# Fitting an antibody to a DUF4252 domain-containing protein

The surface this antibody Fv covers on its target, a DUF4252 domain-containing protein, combines helices rich in hydrophobic residues, part of a strand and loops bearing aspartates. All structures and binding effects here come from computational prediction, not from laboratory measurement.

Target: MKKWISLIVLMMMASVAQAQDDAIVKFFSKYMEQDDFSRVYISPKMMQMAGGFLKSSAQEGDDEDAKEMGELISKVKGIRILSGEKVDGKALYKEAMGTLTRNKYEDLMDVQDKESSLKFMVREEGGKVVELLMISGSNSEFTLLSMLGNFTYQDLNMLAEKTDLPGMNEYGSGKKKNK

Starting design: VH: EVQLVESGGGLVQPGGSLRLSCAASGFTFSIYFMNWVRQAPGKGLEWVGEIRSQEFGGTTHYAESVKGRFTISRDDSKNSLYLQMNSLKTEDTAVYYCARPPYVMIGFLRINLQKFPWGQGTTVTVSS VL: DIVMTQTPLSLSVTPGQPASISCKSSQSLLRENGKNYLNWVLQKPGQSPQRLIYEASKRDSGVPDRFSGSGSGTDFTLKISRVEAEDVGVYYCMQDADLLTFGQGTKLEIK

Co-folded model of the target and the binder:
């Protein structure tokens, strides 16, 4: 009798934990098929291939910059971007903030003005950043970026410097750049 | 070491054709977009066109001054970039450079790089 | 296409004196990531072009700190704090935000 109760509770707890881990995926799924939204997904396999190609390129030409980027890109385990145009991005920003499991995330940066809201958050495991979130909303645009990996903060700074991911320049500088 | 070497330049009459080649080495050629840039005698640099990587469909873009007359192609198995020039005019007289842009596109991610490699150029002279 | 306009087209400078070159683009080169896709390229006599500045203000490896870039959006400036004899050549602004396009070039000569 106690064994059966413990098994049922364990199964229910596993289900609850999975639902909380899916909050980002559920938000993406809610909006990604609507007309005013677009989605970009870069898989772990694509990131591994890209990192490998850059490292191979660096070895052939002794290109330290390409080698460093190849090593960094190989730490990325996926990128998801949801973009909305001609949408109420401020309302979507508030909905996203209310939907996400905030106790798993630490705020890194919060930029609010008349025209837009921008927030960066991280989720850490074992002293490493395993997820970077960026949420941006204006009167007409919305962007949600989720980047999974196994990063130091130095790795995140290099990604912000060397790539064109939305909002990443604001991550290190504190200046707003929404449109 | 990243190297780009152009070849195939020469003297040709107006209305003629010429094919330029660019041999690439020291990097994984297939993942990069590639560009042709030219410089007429005593003039500035002029972008001629680009060809994208196969991941992006190998699509091409051209400056208006050469559109319809020039064709860019690539052979990733030979690490080679080509420029087919048809219906040549005297104003096409220039040194032609191949260049690898200072970024790479992988998926939809732009990764900015510090190296901006150029070849040494090959001279095309169009005169009667 | 993004049109790049440089001024002046020619400079004659006494060694040790400063030089300044302006570049204007027909469209903003500032992207949503906060970066300006504006480069400065030098072509020395008889040589292939080489880049000096990227992202409007960042120096490439090995470029002396007497070269500095500034500006944002549509207006950009290259400054050389003290011109040296080895600095002679033609300076181009180049955008890489949408394809590649070049300014007309500024020829730098020593008086």
């Amino acid at each position: 009798m106690k064994k059966w109760i413990s098994l049922i509770v364990l199964m229910m707890m596993a289900s609850v934990a999975q639902a909380q881990d899916d909050a980002i995926v559920k938000f993406f799924s809610k909006y990604m098929e609507q007309d005013d939204f677009s989605r970009v997904y870069i898989s772990p396999k694509m990131m591994q291939m890209a990192g490998g190609f850059l490292k191979s390129s660096a070895q052939e030409g002794d290109d330290e910059d390409a080698k460093e980027m190849g090593e960094l890109i190989s730490k990325v385990k996926g990128i998801r971007i949801l973009s909305g145009e001609k949408v109420d991005g401020k309302a979507l920003y508030k909905e996203a903030m209310g939907t996400l499991t905030r106790n798993k995330y630490e705020d890194l940066m919060d930029v609010q003005d008349k025209e837009s809201s921008l927030k960066f958050m991280v989720r850490e495991e074992g002293g490493k950043v395993v997820e970077l979130l960026m949420i941006s909303g204006s009167n007409s645009e919305f962007t949600l970026l989720s980047m999974l990996g196994n990063f130091t903060y130095q790795d995140l700074n290099m990604l912000a410097e060397k790539t064109d991911l939305p909002g990443m320049n604001e991550y290190g500088s504190g200046k707003k750049k929404n449109k | 070491e990243v190297q780009l070497v152009e070849s195939g330049g020469g003297l040709v009459q107006p209305g003629g054709s010429l094919r330029l080649s660019c041999a690439a080495s020291g990097f994984t050629f297939s993942i990069y977009f590639m560009n042709w840039v030219r410089q007429a005698p005593g003039k500035g640099l002029e972008w001629v066109g680009e060809i994208r990587s196969q991941e992006f469909g190998g699509t091409t873009h051209y400056a208006e001054s050469v559109k319809g007359r020039f064709t860019i192609s690539r052979d990733d198995s030979k690490n080679s970039l080509y420029l087919q020039m048809n219906s040549l005019k005297t104003e096409d007289t220039a040194v032609y450079y191949c260049a690898r842009p200072p970024y790479v596109m992988i998926g939809f991610l732009r990764i900015n790089l510090q190296k901006f490699p150029w070849g040494q150029g090959t001279t095309v002279t169009v005169s009667s | 296409d993004i049109v790049m306009t440089q001024t002046p087209l020619s400079l004659s400078v006494t060694p040790g004196q400063p030089a300044s070159i302006s570049c204007k683009s027909s469209q903003s080169l500032l992207r949503e990531n906060g970066k300006n896709y504006l480069n400065w390229v030098l072509q020395k006599p008889g040589q292939s072009p080489q880049r000096l500045i990227y992202e409007a203000s960042k120096r490439d490896s090995g470029v002396p700190d007497r070269f500095s870039g500034s500006g944002s959006g549509t207006d950009f400036t290259l400054k050389i704090s003290r011109v040296e004899a080895e600095d002679v050549g033609v300076y181009y602004c180049m955008q890489d935000a949408d394809l590649l396009t070049f300014g007309q070039g500024t020829k730098l000569e020593i008086k």

H: and L: mark the antibody's heavy and light chains, each numbered sequentially; target residues have no prefix. Each trial is compared with the working design, the best so far.

## The long heavy-chain loop

Does swapping H:Val104 to Asp leave binding unchanged? No, predicted binding falls sharply. The valine, in CDR-H3, only grazes Leu54, and with aspartate the complex cannot be placed reliably. A charge beside that hydrophobic residue is probably costly.

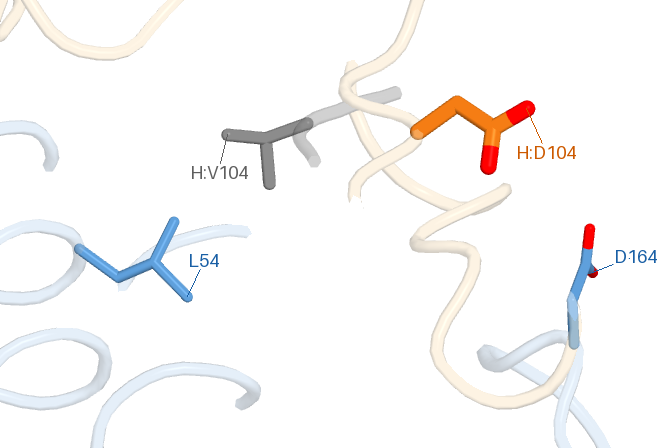
H:Val104 to Asp, laid onto the earlier pose near Leu54 and Asp164, with the old side chain gray, the new orange and target residues blue. Only one of the repeated predictions is pictured each time, with dashes for its possible hydrogen bonds; the text follows the consensus of the predictions, so the two can differ.

What is the verdict on H:Ile111 to Phe? Highly detrimental, by prediction. Isoleucine nestles against the helical residues Met69 and Ile73, whereas phenylalanine yields no trustworthy binding arrangement. The ring may be too bulky for the space.

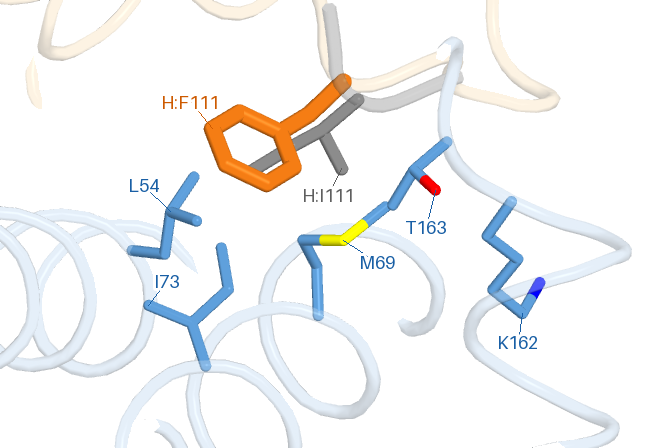
H:Ile111 to Phe, with Leu54, Met69 and Ile73.

Is H:Lys115 to His better, worse or a tie? A computed tie. Lysine rests against Asp63, while histidine hydrogen-bonds to the Asp62 backbone, apparently an even trade. Lysine stays.

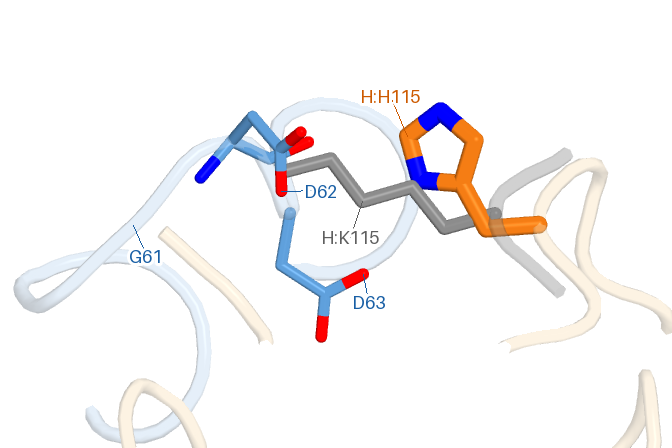
H:Lys115 to His, with Gly61, Asp62 and Asp63.

## The first loop of each chain

Where does L:Gly34 to Ser stand against the working design? Level in predicted binding, so it is not kept. This CDR-L1 glycine brushes Asn169; serine packs there and adds a hydrogen bond through its own backbone. The contacts do not explain why no gain follows.

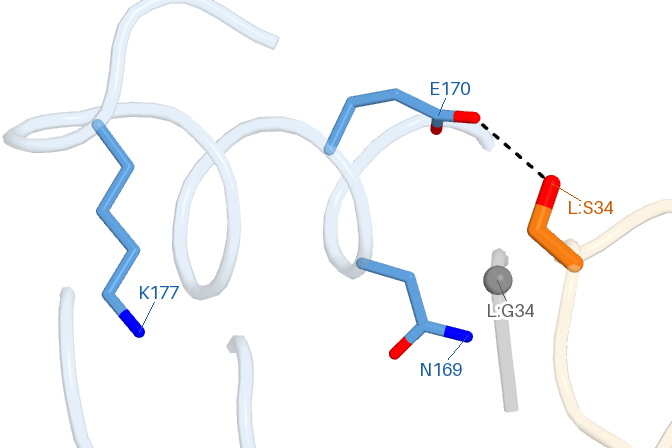
L:Gly34 to Ser, with Asn169 and Glu170.

Would you expect H:Thr28 to Asn to destabilise the complex? No, the modelled complex is stabilised, and the swap enters the working design. This CDR-H1 residue gives up a hydrogen bond to the Ser57 backbone, but still packs against Ser57 and bonds to it through its own backbone. It also reaches Phe53, which may account for the gain.

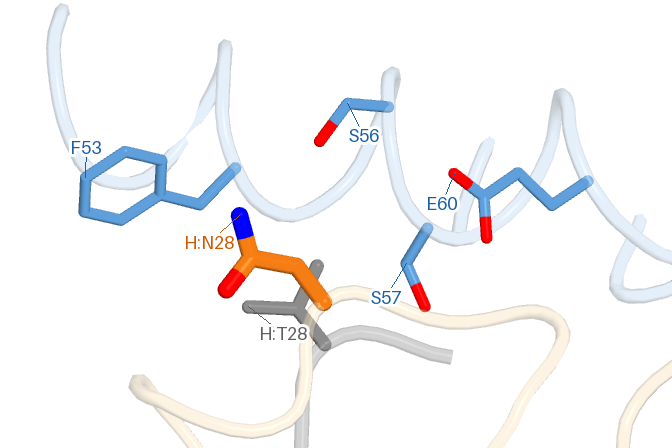
H:Thr28 to Asn, with Phe53 and Ser57.

## The acidic loops and the strand

With both H:Tyr32 to Ser and H:Asn112 to His, is the variant predicted to be the better binder? No, far worse. Tyrosine lightly touches Leu54, Ser57, Asp63 and Ala66, while serine makes no lasting contact. Histidine keeps asparagine's backbone bond with Lys162 and adds packing there, and contacts around Asp164 rearrange. Losing the tyrosine ring might leave a gap, but neither swap is tested alone.

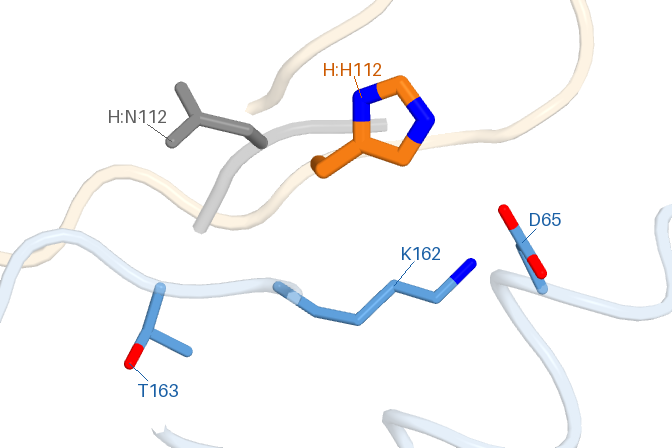
H:Asn112 to His, with Asp65, Lys162 and Thr163.

Does pairing H:Phe108 to Val with H:Leu113 to Asn leave binding unchanged? No, computed binding drops steeply. Phenylalanine spans Val40, Ile42 and Ile81, but valine reaches only Val40. Asparagine skims Asp65 where leucine packed, and H:Gln114 loses hold of that residue too. Reduced hydrophobic packing at either position could be responsible.

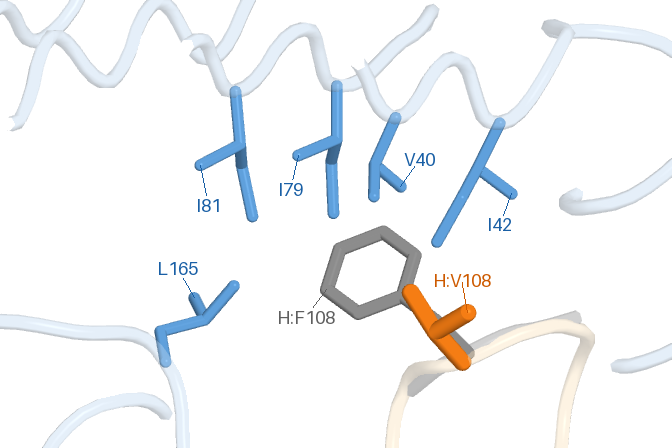
H:Phe108 to Val, with Val40, Ile42 and Ile81.

And the verdict on L:Asn33 to Ser? Beneficial in the prediction, so it is carried forward. Asparagine simply leans on Asp164. Serine also hydrogen-bonds to it and pairs backbone to backbone with Asn169. L:Tyr37 gains a bond to Asp164 as H:Arg110 loses one. The shorter side chain plausibly lets CDR-L1 settle closer.

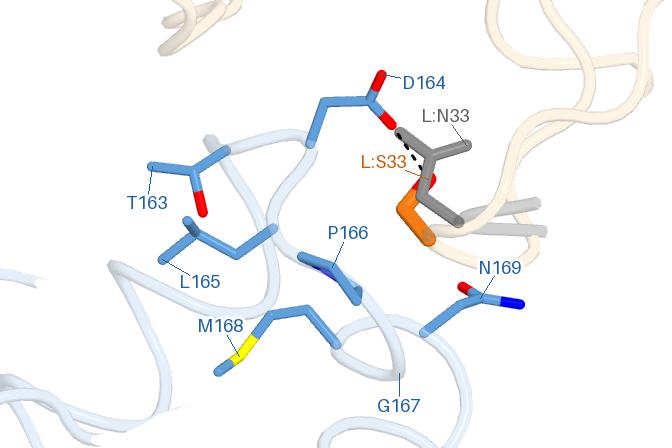
L:Asn33 to Ser, with Asp164 and Asn169.

## The helical face

Would you call H:Ile31 to Leu better, worse or a tie? A predicted tie, so isoleucine remains. Both isomers sit against Phe53 and Leu54, suggesting that either suits this hydrophobic patch, although H:Phe108 sheds some packing.

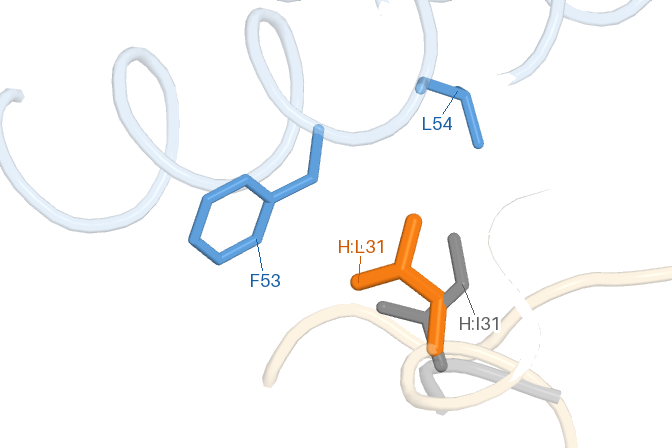
H:Ile31 to Leu, with Phe53 and Leu54.

Where does H:Leu109 to Phe place the variant? Behind the working design in modelled binding. Leucine lies against Thr163 and Leu165; the ring instead meets Met47, Ile73 and Ile79, while H:Phe108 leaves Val40 and H:Ile106 leaves Met46. The extra bulk seems to unseat its neighbours.

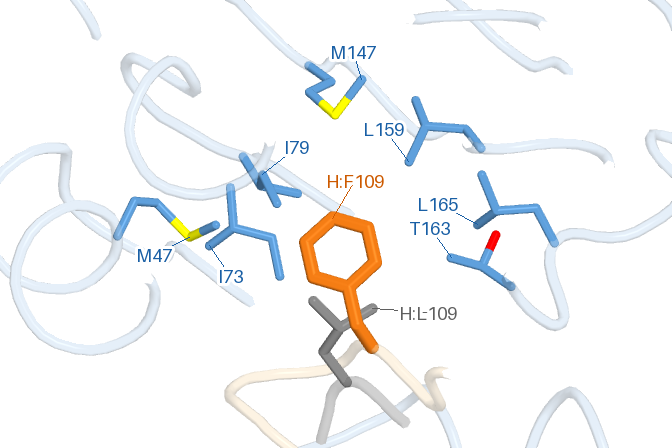
H:Leu109 to Phe, with Met47, Ile73, Ile79 and Leu165.

Should we expect H:Ile106 to Trp to destabilise the complex? No, computed stability is about the same, and the swap is set aside. Tryptophan keeps isoleucine's contacts with Met46 and Ala50, adds Met49 and Phe53, and hydrogen-bonds to the Met46 backbone. There appears to be room here, but little reward for filling it.

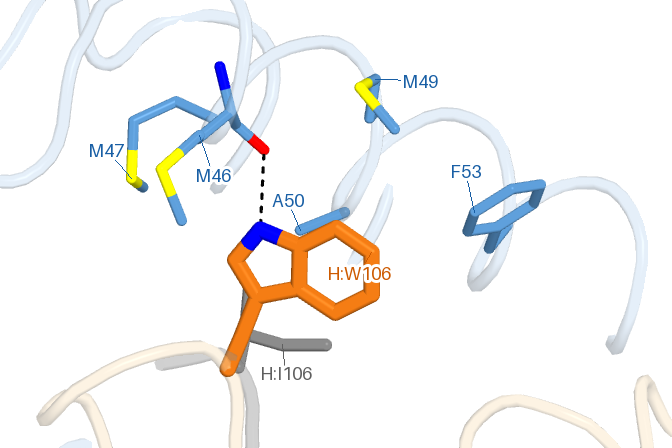
H:Ile106 to Trp, with Met46, Met49, Ala50 and Phe53.

Is H:Gly26 to Tyr predicted to give the better binder? No, a comparable one, so glycine stays. Glycine has glancing contact with Ser57, Glu60 and Gly61, and tyrosine with Ser57, Asp62 and Asp63. Presumably neither engages enough to matter.

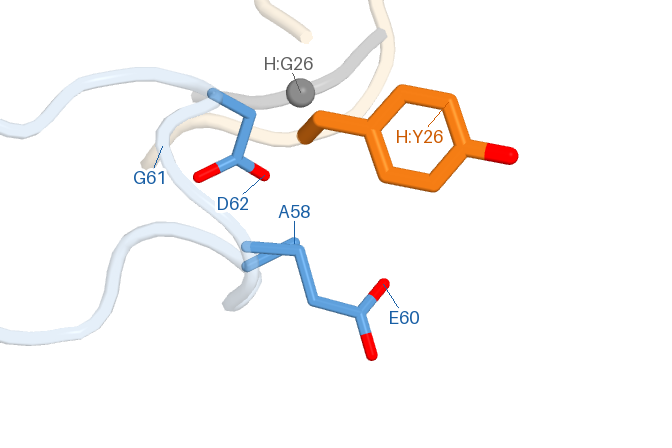
H:Gly26 to Tyr, with Glu60, Gly61 and Asp62.

## From the Ala50 helix to the Asp164 loop

Is binding unchanged when H:Ile106 to Gln comes with L:Glu32 to Ser? No, predicted binding rises, and both join the working design. Glutamine keeps Ala50 and trades Met46 for Phe53, while serine preserves glutamate's backbone bond with Gly167. Elsewhere some packing is lost, but hydrogen bonds form from H:Tyr32 to Asp63, H:Lys115 to Asp65 and L:Lys35 to Glu161. Removing a negative charge near an acidic loop may help, though the credit cannot be divided.

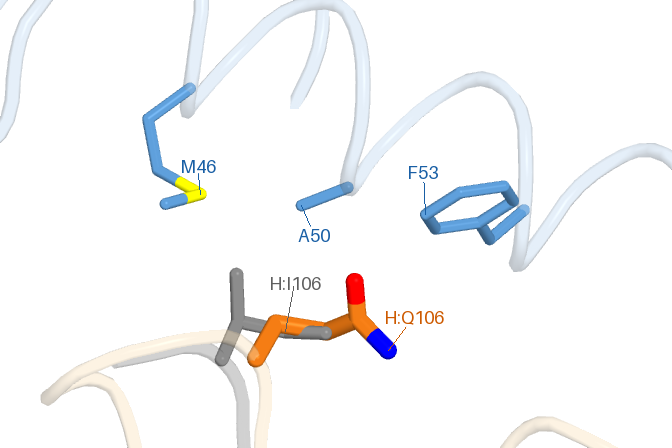
H:Ile106 to Gln, with Met46, Ala50 and Phe53.

What verdict does L:Lys35 to Asn receive? Severely detrimental to predicted binding. Lysine hydrogen-bonds to the backbones of Ala160, Glu161 and Thr163 and lies along Asn169. Asparagine merely brushes Thr163, Asp164 and Asn169. It probably lacks the reach and positive charge to cap the carbonyls at this helix end.

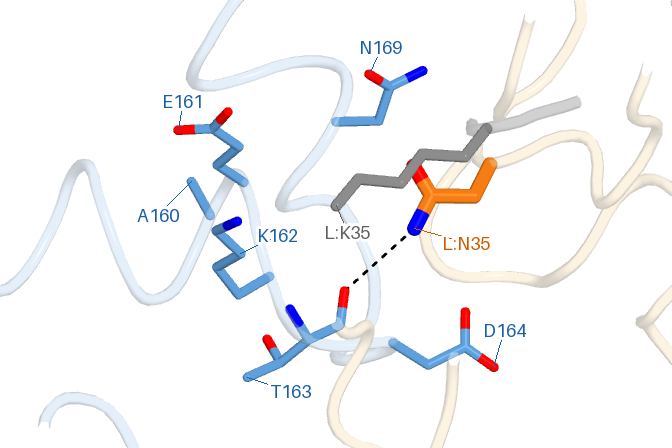
L:Lys35 to Asn, with Ala160, Glu161, Thr163 and Asn169.

## The whole interface

The best design carries H:Thr28 to Asn, H:Ile106 to Gln, L:Glu32 to Ser and L:Asn33 to Ser, and is predicted to bind far better than the start.

Final design: VH: EVQLVESGGGLVQPGGSLRLSCAASGFNFSIYFMNWVRQAPGKGLEWVGEIRSQEFGGTTHYAESVKGRFTISRDDSKNSLYLQMNSLKTEDTAVYYCARPPYVMQGFLRINLQKFPWGQGTTVTVSS VL: DIVMTQTPLSLSVTPGQPASISCKSSQSLLRSSGKNYLNWVLQKPGQSPQRLIYEASKRDSGVPDRFSGSGSGTDFTLKISRVEAEDVGVYYCMQDADLLTFGQGTKLEIK

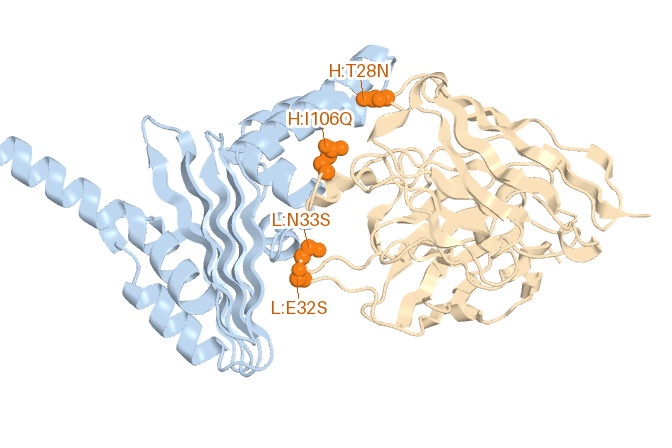
The final complex, with the target pale blue, the binder pale orange and side chains that differ from the start as orange spheres.

So what does this target want? In CDR-H3, the predictions favor aliphatic side chains of moderate size: H:Val104 near Leu54, H:Leu109 against Leu165, and H:Ile111 against Met69 and Ile73. They also favor keeping H:Tyr32, H:Phe108, H:Asn112 and H:Leu113, though that evidence comes from paired swaps.

Around this core, they favor polar residues of suitable reach: long, positive L:Lys35 at the helix end, small L:Ser33 beside Asp164, and H:Asn28 by Ser57, with H:Gln106 and L:Ser32 supported as a pair. The things to avoid are a negative charge at H:104, aromatic bulk at H:109 or H:111, and a short, neutral side chain at L:35.